Scientist: The target is thioredoxin.

Target sequence: MIDVKDANFDAEVIAKSKTVPVLVDFWAAWCGPCRMLGPVLEKLETDFAGKFILAKVNVDENMAVASKYAIMSIPNVKLFRNGEIIDQFVGALAEEAVKKFLSKHL

Starting nanobody sequence: QVQLVETGGGLVQPGGSLRLSCTASGFPIIDYYLKWVRQAPGKGLEWLSGIESYGGTTTYADSVKGRFTISRDNAKNTLYLQMNSLQPDDTAVYFCAAAGYYYDDDRTTQLMRPYWGQGTQVTVSS

Structure prediction before any mutation:
């Protein structure tokens, strides 16, 4: 799991997604549903054993990235491969739903 | 009417200190995530510090950690930024902002445009 900032988003997400898919979680500290989803994503990163990397982007701290992707609802989750978003979901999902989402692409 | 007004900017010598104030009207600041952001000449917005609603947990950008302190006074409805050890590259317009949001349901939170102040100029120069 990597905390990603405006300054390193291109390196840690865009460039890195050319070798391994990067799952980006857009979140904020005051967001209750974000606190529910975060642990689920961290557990699944471990369970998938390197098949994807979890990157977390705090939308209050990283206004440029949040604006670039027009983040209007959180938690907002985007799966990157080869520098592009290949799938996404919004809202806290149960582990099985997130696992199903990931299994479609991994 | 909702308003945020920053004060306390000005000219200061390198190594000096300033305290910025941000007074809110139209809403109680304790209900909101509050932050300080700056924009240096020719640059984009840089987040500096935030303070959470109620519990008051504070966070800082690496560039200002140890030099700047965010705080609030709920009775005065005012947010503060104490800035110490100022250097020329701290020269910028400083803004305060309050996060706008509402819960859509128990799974999502909708983000609204933040309330922003007009900014106050800080210039660090000999």
């Amino acid at each position: 799991m990597i905390d990603v900032k405006d300054a390193n988003f291109d390196a840690e997400v865009i460039a890195k997604s050319k070798t391994v898919p990067v799952l980006v979680d857009f979140w904020a500290a005051w967001c209750g549903p974000c606190r529910m989803l975060g642990p689920v994503l961290e557990k699944l990163e471990t369970d998938f054993a390197g098949k994807f990397i979890l990157a977390k982007v705090n939308v209050d701290e990283n206004m440029a990235v949040a604006s670039k992707y027009a983040i209007m609802s959180i938690p907002n989750v985007k799966l990157f491969r080869n520098g592009e978003i290949i799938d996404q979901f919004v809202g806290a999902l149960a582990e099985e739903a997130v696992k199903k989402f990931l299994s479609k692409h991994l | 009417q909702v308003q945020l007004v920053e004060t306390g900017g000005g000219l200061v010598q390198p190594g000096g200190s300033l305290r910025l104030s941000c007074t809110a009207s139209g809403f109680p600041i304790i209900d909101y995530y509050l932050k300080w952001v700056r924009q240096a000449p020719g640059k984009g917005l840089e987040w500096l510090s935030g303070i959470e609603s109620y519990g008051g947990t504070t966070t800082y950008a690496d560039s200002v950690k140890g030099r700047f302190t965010i705080s609030r006074d709920n009775a005065k409805n005012t947010l503060y930024l104490q800035m110490n050890s100022l250097q020329p590259d701290d020269t910028a317009v400083y803004f305060c902002a309050a996060a706008g949001y509402y819960y859509d349901d128990d799974r999502t939170t909708q983000l609204m445009r933040p309330y922003w102040g007009q900014g106050t100029q800080v210039t660090v120069s000999s």

All structures and binding outcomes here are computed predictions, not measurements.

Numbering sequentially along each chain, what does Tyr33→Phe/Lys35→Arg do in the binder's CDR1?

Colleague: Tyr33 rests against the target's Trp30 and Asp60, while Lys35 forms a salt bridge with Asp60 and a hydrogen bond to its backbone. Predicted binding is much weaker, and the mutant has no reliable pose. The tyrosine hydroxyl or the shape of lysine may matter, but the pair doesn't separate them. The starting design remains our template, the best so far.

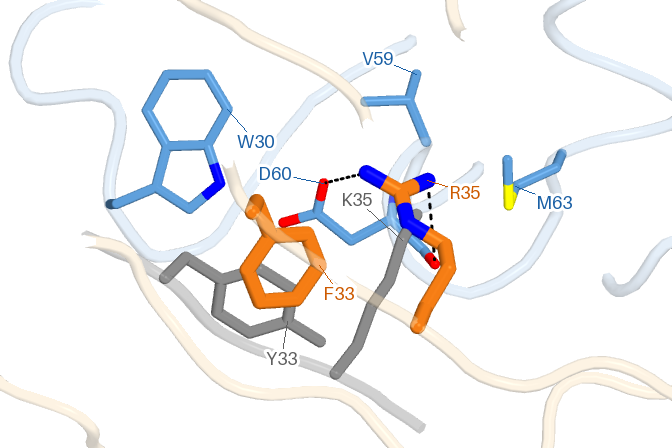
Binder Tyr33→Phe/Lys35→Arg near target Trp30 and Asp60, with old side chains gray, new ones orange and target residues blue. Only one of the repeated predictions is pictured each time, with dashes for its possible hydrogen bonds; the text counts only contacts that most of the models share.

Scientist: What about Tyr101→Gly, in CDR3?

Colleague: Tyr101 lies against the target's Trp30. The mutation is predicted to boost binding, and this mutant becomes the template. Glycine only grazes Trp30, and the binder's Arg107 loses a side-chain hydrogen bond to the backbone of target Ala92. Lost contacts don't explain a gain; perhaps the loop settles more easily without the bulky ring.

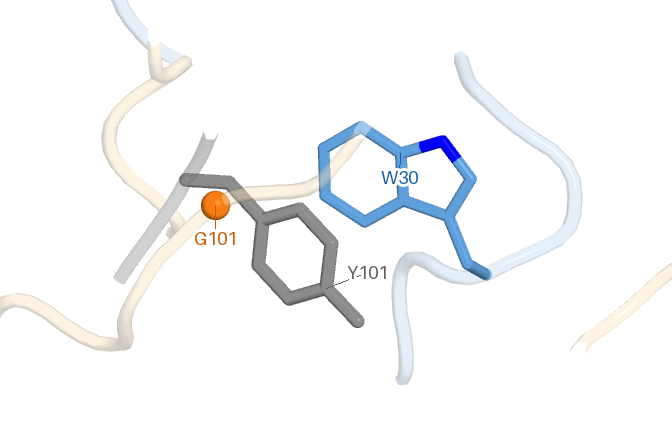
Binder Tyr101→Gly beside target Trp30.

Scientist: And Glu52→Met/Gly101→Ile?

Colleague: Glu52, in CDR2, touches the target's Ala29, and Gly101 has its faint contact with target Trp30. Predicted affinity falls sharply, with no dependable structure to inspect. A branched residue at 101 could restrict the loop, though losing the glutamate could equally be responsible.

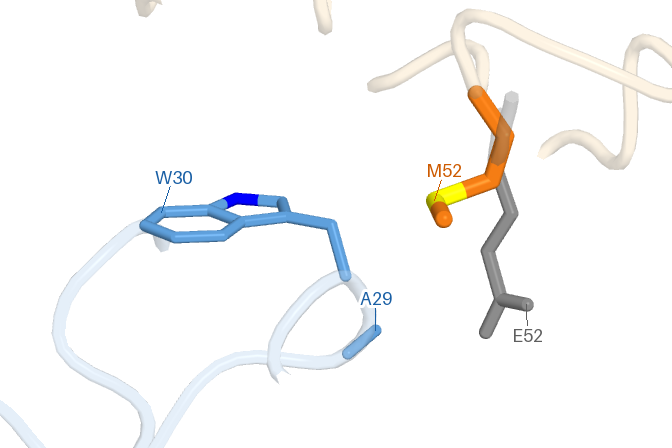
Binder Glu52→Met near target Ala29 and Trp30.

Scientist: How does Tyr33→Leu/Glu52→Trp fare?

Colleague: Tyr33 contacts target Trp30 and Asp60, and Glu52 sits against target Ala29. The predicted effect is strongly negative, and the binder's placement becomes uncertain. Leucine lacks tyrosine's flat aromatic face, and tryptophan may be too large for position 52, but either explanation is a guess.

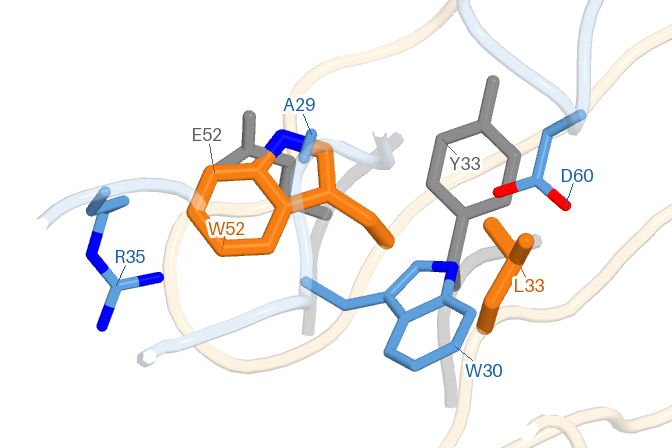
Binder Tyr33→Leu/Glu52→Trp with target Ala29, Trp30, Arg35 and Asp60.

Scientist: What happens with Lys35→Asn/Glu52→Met?

Colleague: These replace the lysine paired with target Asp60 and the glutamate beside target Ala29. Predicted binding is far weaker, and no convincing complex emerges. Short, neutral asparagine cannot make a salt bridge, which is a plausible cause. Still, Glu52→Met also appears in an earlier unfavorable pair, so the blame stays open.

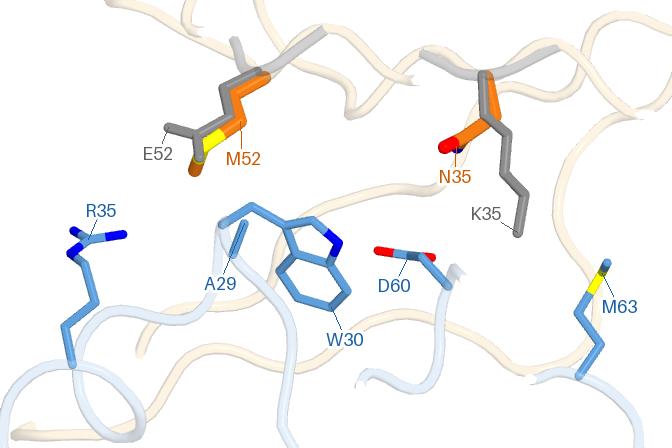
Binder Lys35→Asn/Glu52→Met, laid onto the template's pose, near target Ala29, Trp30 and Asp60.

Scientist: Take Glu52→Arg/Leu111→Phe.

Colleague: Glu52 meets target Ala29. In CDR3, Leu111 nestles among the target's Trp30, Val59, Ile71, Met72 and Ile74, and its backbone hydrogen-bonds to that of Met72. The pair is predicted to diminish binding greatly, leaving no trustworthy pose. Phenylalanine might fit that hydrophobic pocket poorly, or the charge reversal at 52 might be costly.

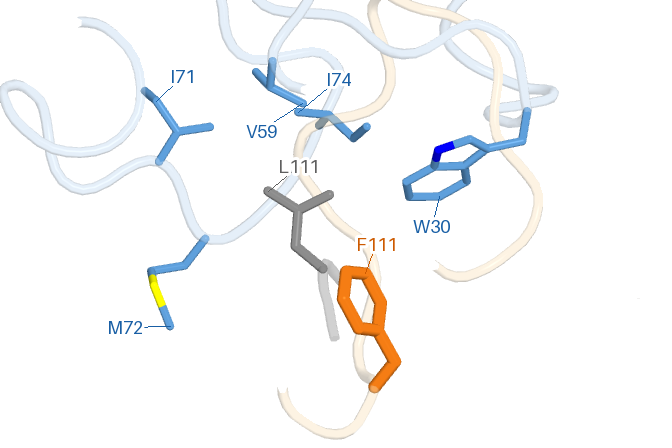
Binder Leu111→Phe, laid onto the template's pose, among target Trp30, Val59, Ile71, Met72 and Ile74.

Scientist: What does Tyr33→His do by itself?

Colleague: It changes the ring lying against target Trp30 and Asp60. Predicted affinity falls steeply, and the new contacts can't be assigned reliably. Here the loss belongs to position 33 alone. Histidine is aromatic but smaller and more polar, so it probably covers this surface less well than tyrosine.

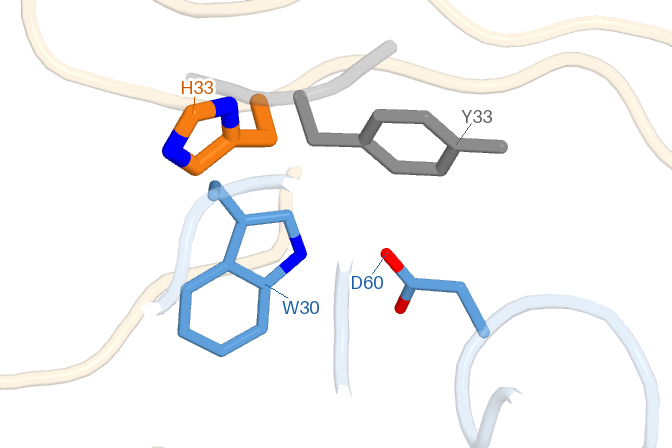
Binder Tyr33→His beside target Trp30 and Asp60.

Scientist: How about Gly55→Ser/Gln110→Val?

Colleague: Gly55, in CDR2, has no consistent target contact, and Gln110, in CDR3, hydrogen-bonds to target Ser73. Predicted binding is much stronger, and both mutations enter the template. Ser55 still makes no lasting contact. Val110 presses against the target's Trp30 and Pro33 and forms a backbone hydrogen bond with Ile74, as the binder's Thr109 does in the starting design.

The backbone bond and packing with target Ala92 also pass from binder Arg107 to Thr108. Binder Ala99 now meets target Trp30, while binder Glu52 leaves target Ala29. This suggests that part of CDR3 slides along by one residue, placing a hydrophobic valine against nonpolar rings. Valine is the likelier contributor, though it isn't tested alone.

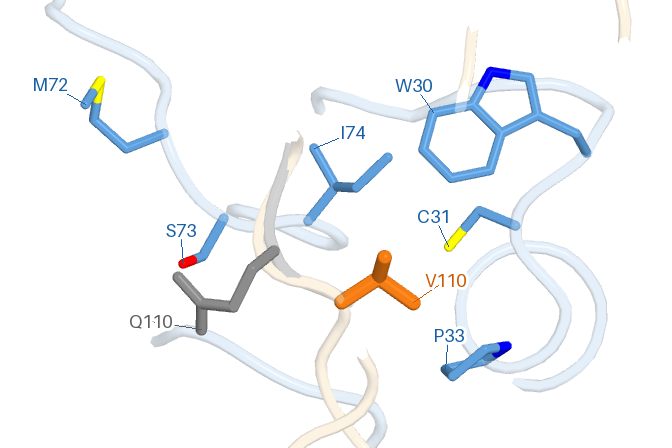
Binder Gln110→Val with target Trp30, Pro33, Ser73 and Ile74.

Scientist: What comes of Gly101→Leu/Leu111→Tyr?

Colleague: Gly101 skims target Trp30, and Leu111 now leans only on target Met72. The predicted effect is negative. Leu101 reaches Trp30, and Tyr111 lies against target Ser73. Elsewhere, binder Tyr33 gains a hydrogen bond to target Asp60, and binder Glu52 and Thr109 touch target Trp30 and Val90, respectively. But the binder's Lys35 loses its bond to the Asp60 backbone, and its Ala99 leaves Trp30. The added bulk may displace better interactions than it creates.

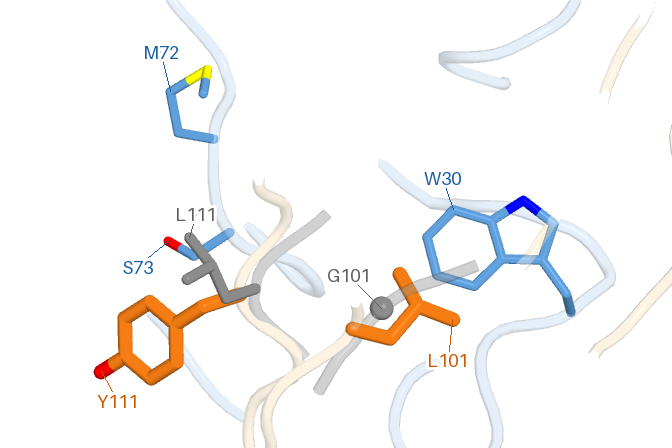
Binder Gly101→Leu/Leu111→Tyr near target Trp30, Met72 and Ser73.

Scientist: And Tyr33→Phe/Ala99→Leu?

Colleague: Tyr33 and CDR3's Ala99 both touch target Trp30, with Tyr33 also against target Asp60. This mutant is predicted to diminish binding severely, and it has no well-defined bound position. Leucine may crowd Trp30, or the missing hydroxyl may matter, as Tyr33→Phe is unfavorable in its other pairing too.

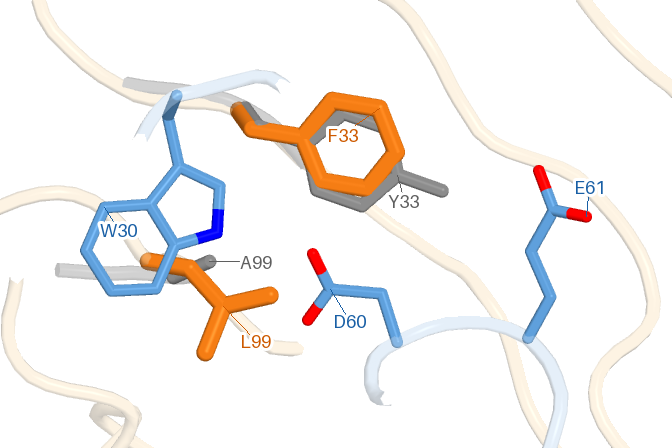
Binder Tyr33→Phe/Ala99→Leu, laid onto the template's pose, near target Trp30, Asp60 and Glu61.

Scientist: What about Ala99→Tyr/Tyr103→Met, both in CDR3?

Colleague: Ala99 sits against the target's Trp30 and Tyr103 against its Pro33. Predicted binding is far weaker, with no credible pose. There may be too little room for a ring at 99, while methionine gives up the aromatic face that often suits proline.

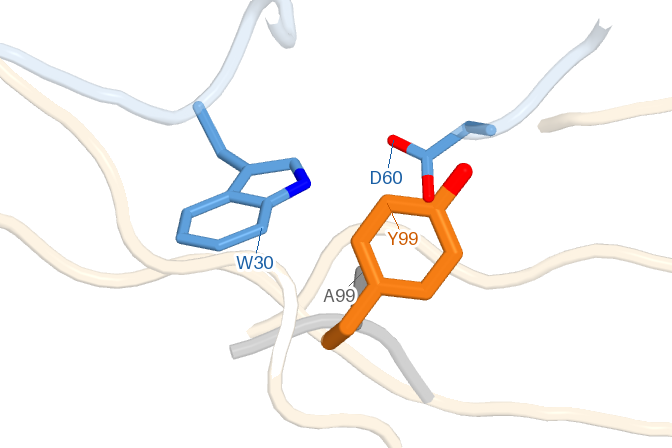
Binder Ala99→Tyr, laid onto the template's pose, beside target Trp30 and Asp60.

Scientist: How does Tyr33→Glu/Tyr103→Asp compare?

Colleague: Tyr33 covers target Trp30 and Asp60, and Tyr103 covers target Pro33. Predicted affinity falls a long way, and the geometry is unresolved. Both rings give way to acids, which would be costly to bury, and Glu33 could also repel Asp60.

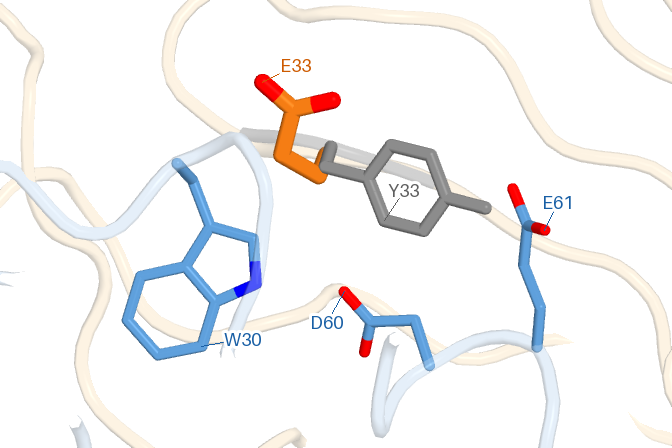
Binder Tyr33→Glu, laid onto the template's pose, near target Trp30, Asp60 and Glu61.

Scientist: What happens with Ala99→Gly/Gly100→Ala?

Colleague: Ala99 contacts target Trp30, which its neighbor Gly100 only brushes. Predicted affinity rises, so the template takes both mutations. Gly99 and Ala100 each make only glancing contact with Trp30, while the binder's framework Trp116 gains contact with target Met63. Moving the methyl group along the loop may let the binder seat better, although the local contacts don't establish that.

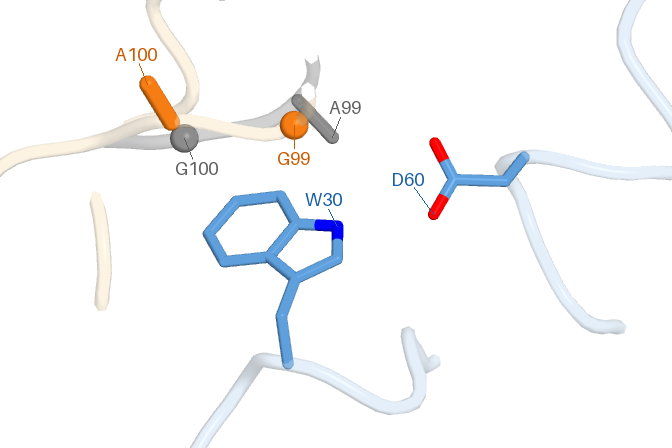
Binder Ala99→Gly/Gly100→Ala near target Trp30 and Asp60.

Scientist: And Thr108→Leu/Leu111→Gln?

Colleague: Thr108 touches target Ala92 and shares a backbone hydrogen bond with it; Leu111 rests on target Met72. Predicted binding is about the same, and the template stays. Leu108 keeps the Ala92 interactions, while Gln111 scarcely reaches target Met72 and Ser73. Binder Thr109 picks up target Val90, and binder Trp116 loses target Met63. The backbone bond at 108 evidently survives a different side chain, and 111 seems peripheral in this arrangement.

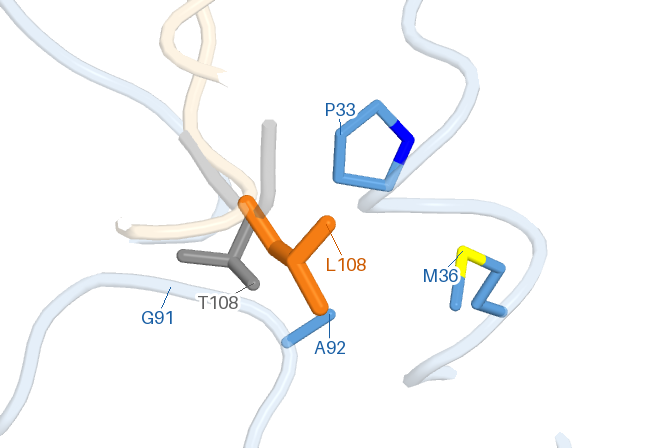
Binder Thr108→Leu with target Pro33, Met36, Gly91 and Ala92.

Scientist: What does Arg107→Ile/Val110→Lys do?

Colleague: Arg107 now just skirts target Pro33. Val110 fits against target Trp30 and Pro33 and bonds to the backbone of Ile74. The predicted effect is heavily negative, with no reliable complex. I suspect the long, charged lysine on a nonpolar patch, though the mutation at 107 could contribute.

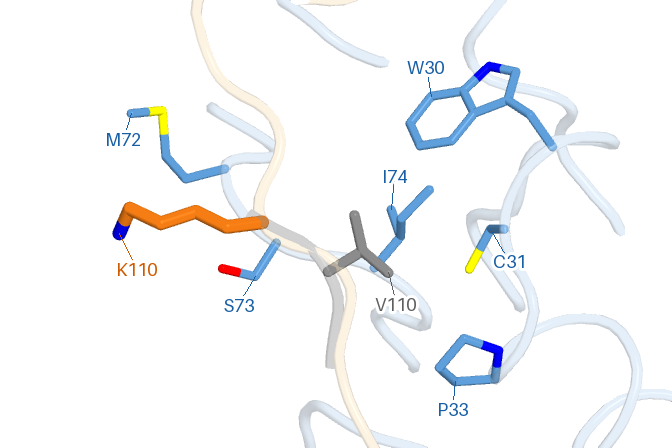
Binder Val110→Lys near target Trp30, Pro33 and Ile74.

Scientist: How about Thr108→Ile/Val110→Ile?

Colleague: Thr108 holds target Ala92, and Val110 engages target Trp30, Pro33 and Ile74. Predicted binding is much weaker. Yet those interactions persist, with Ile108 adding target Gly91 and Ile110 adding target Cys31, so the contacts don't explain the loss. Since leucine is tolerated at 108, a tight fit at 110 is one possibility, but isoleucine branches differently and could hurt at 108 too.

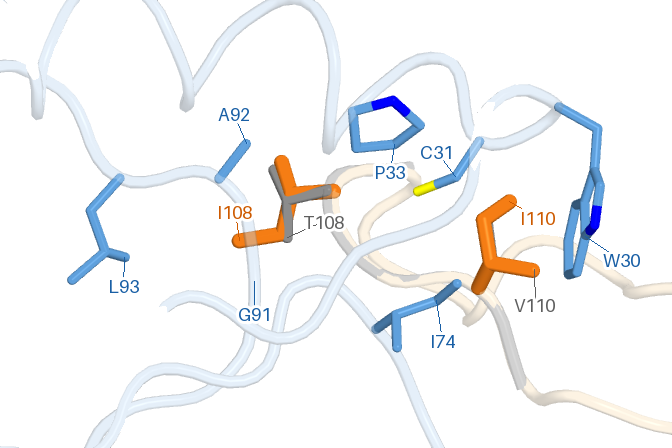
Binder Thr108→Ile/Val110→Ile with target Trp30, Cys31, Pro33, Gly91 and Ala92.

Scientist: Take Gly99→Lys/Ala100→Ile.

Colleague: Both old residues lie at the fringe of target Trp30. The pair is predicted to diminish binding greatly. Lys99 runs along Trp30 and forms a salt bridge with target Asp60, Ile100 has no stable contact, and the binder's framework Leu45 loses target Met63. The larger residues may unseat the framework, or Lys99 may compete with binder Lys35 for the same acid.

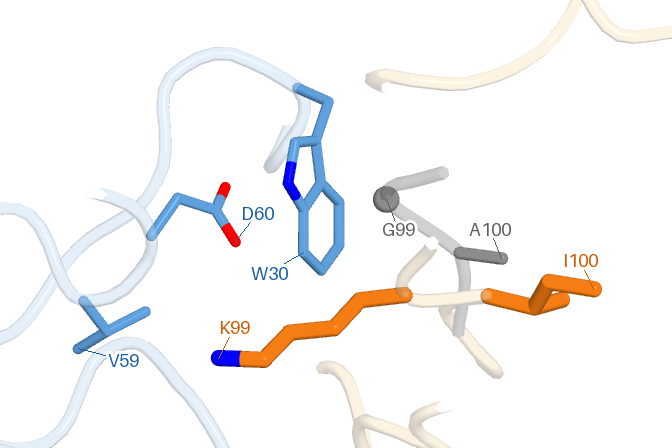
Binder Gly99→Lys/Ala100→Ile near target Trp30, Val59 and Asp60.

Scientist: What about Thr108→Leu/Met112→Leu?

Colleague: Thr108 pairs with target Ala92. Met112 occupies the pocket earlier filled by binder Leu111, among target Trp30, Val59, Ile71, Met72 and Ile74, with a backbone bond to Met72. Predicted affinity is essentially unchanged, so neither mutation is kept. Leu108 preserves the Ala92 interactions, and Leu112 retains all of methionine's except the Val59 contact. Binder Thr109 gains target Val90, while binder Leu111 leaves target Met72. The pocket appears to accept either hydrophobic side chain.

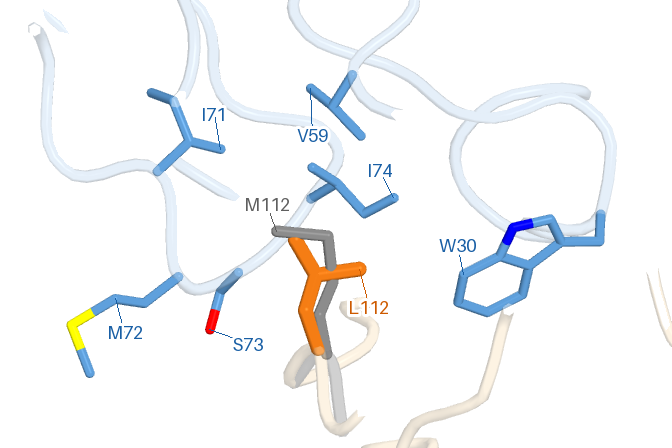
Binder Met112→Leu among target Trp30, Val59, Ile71, Met72 and Ile74.

Scientist: Which design comes out best overall?

Colleague: The one carrying Gly55→Ser/Ala99→Gly/Gly100→Ala/Tyr101→Gly/Gln110→Val. Its predicted binding is much stronger than the starting design's, and its interface is modelled with confidence.

Its sequence: QVQLVETGGGLVQPGGSLRLSCTASGFPIIDYYLKWVRQAPGKGLEWLSGIESYSGTTTYADSVKGRFTISRDNAKNTLYLQMNSLQPDDTAVYFCAAGAGYYDDDRTTVLMRPYWGQGTQVTVSS

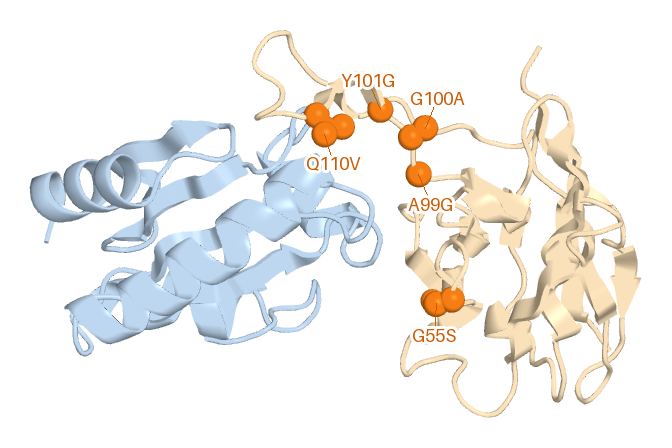
The whole final complex, with thioredoxin pale blue, the binder pale orange and side chains that differ from the start as orange spheres.

Scientist: So what does this target want from a binder?

Colleague: The predictions favor a CDR3 whose backbone at 108, 110 and 112 hydrogen-bonds to the target's Ala92, Ile74 and Met72, respectively. Along it, they favor a compact valine at 110 against target Trp30 and Pro33, and methionine or leucine at 112 in the hydrophobic pocket. With the loop placed this way, 108 and 111 tolerate some variation.

They also favor keeping binder Tyr33 against target Trp30 and Asp60. On the less direct evidence of paired mutations, they support binder Lys35 for the Asp60 salt bridge, Tyr103 on target Pro33, and leaving Glu52 alone. The binder's framework completes the surface, with Val37, Leu45 and Trp116 on target Met63, and Trp47 on target Asp60 and Glu61.

Small residues are favored at binder positions 99 to 101, beside target Trp30. The predictions argue against bulk there, against replacing Tyr33, and probably against a larger or charged residue at 110. Extra contacts, even a new salt bridge, can come with weaker predicted binding.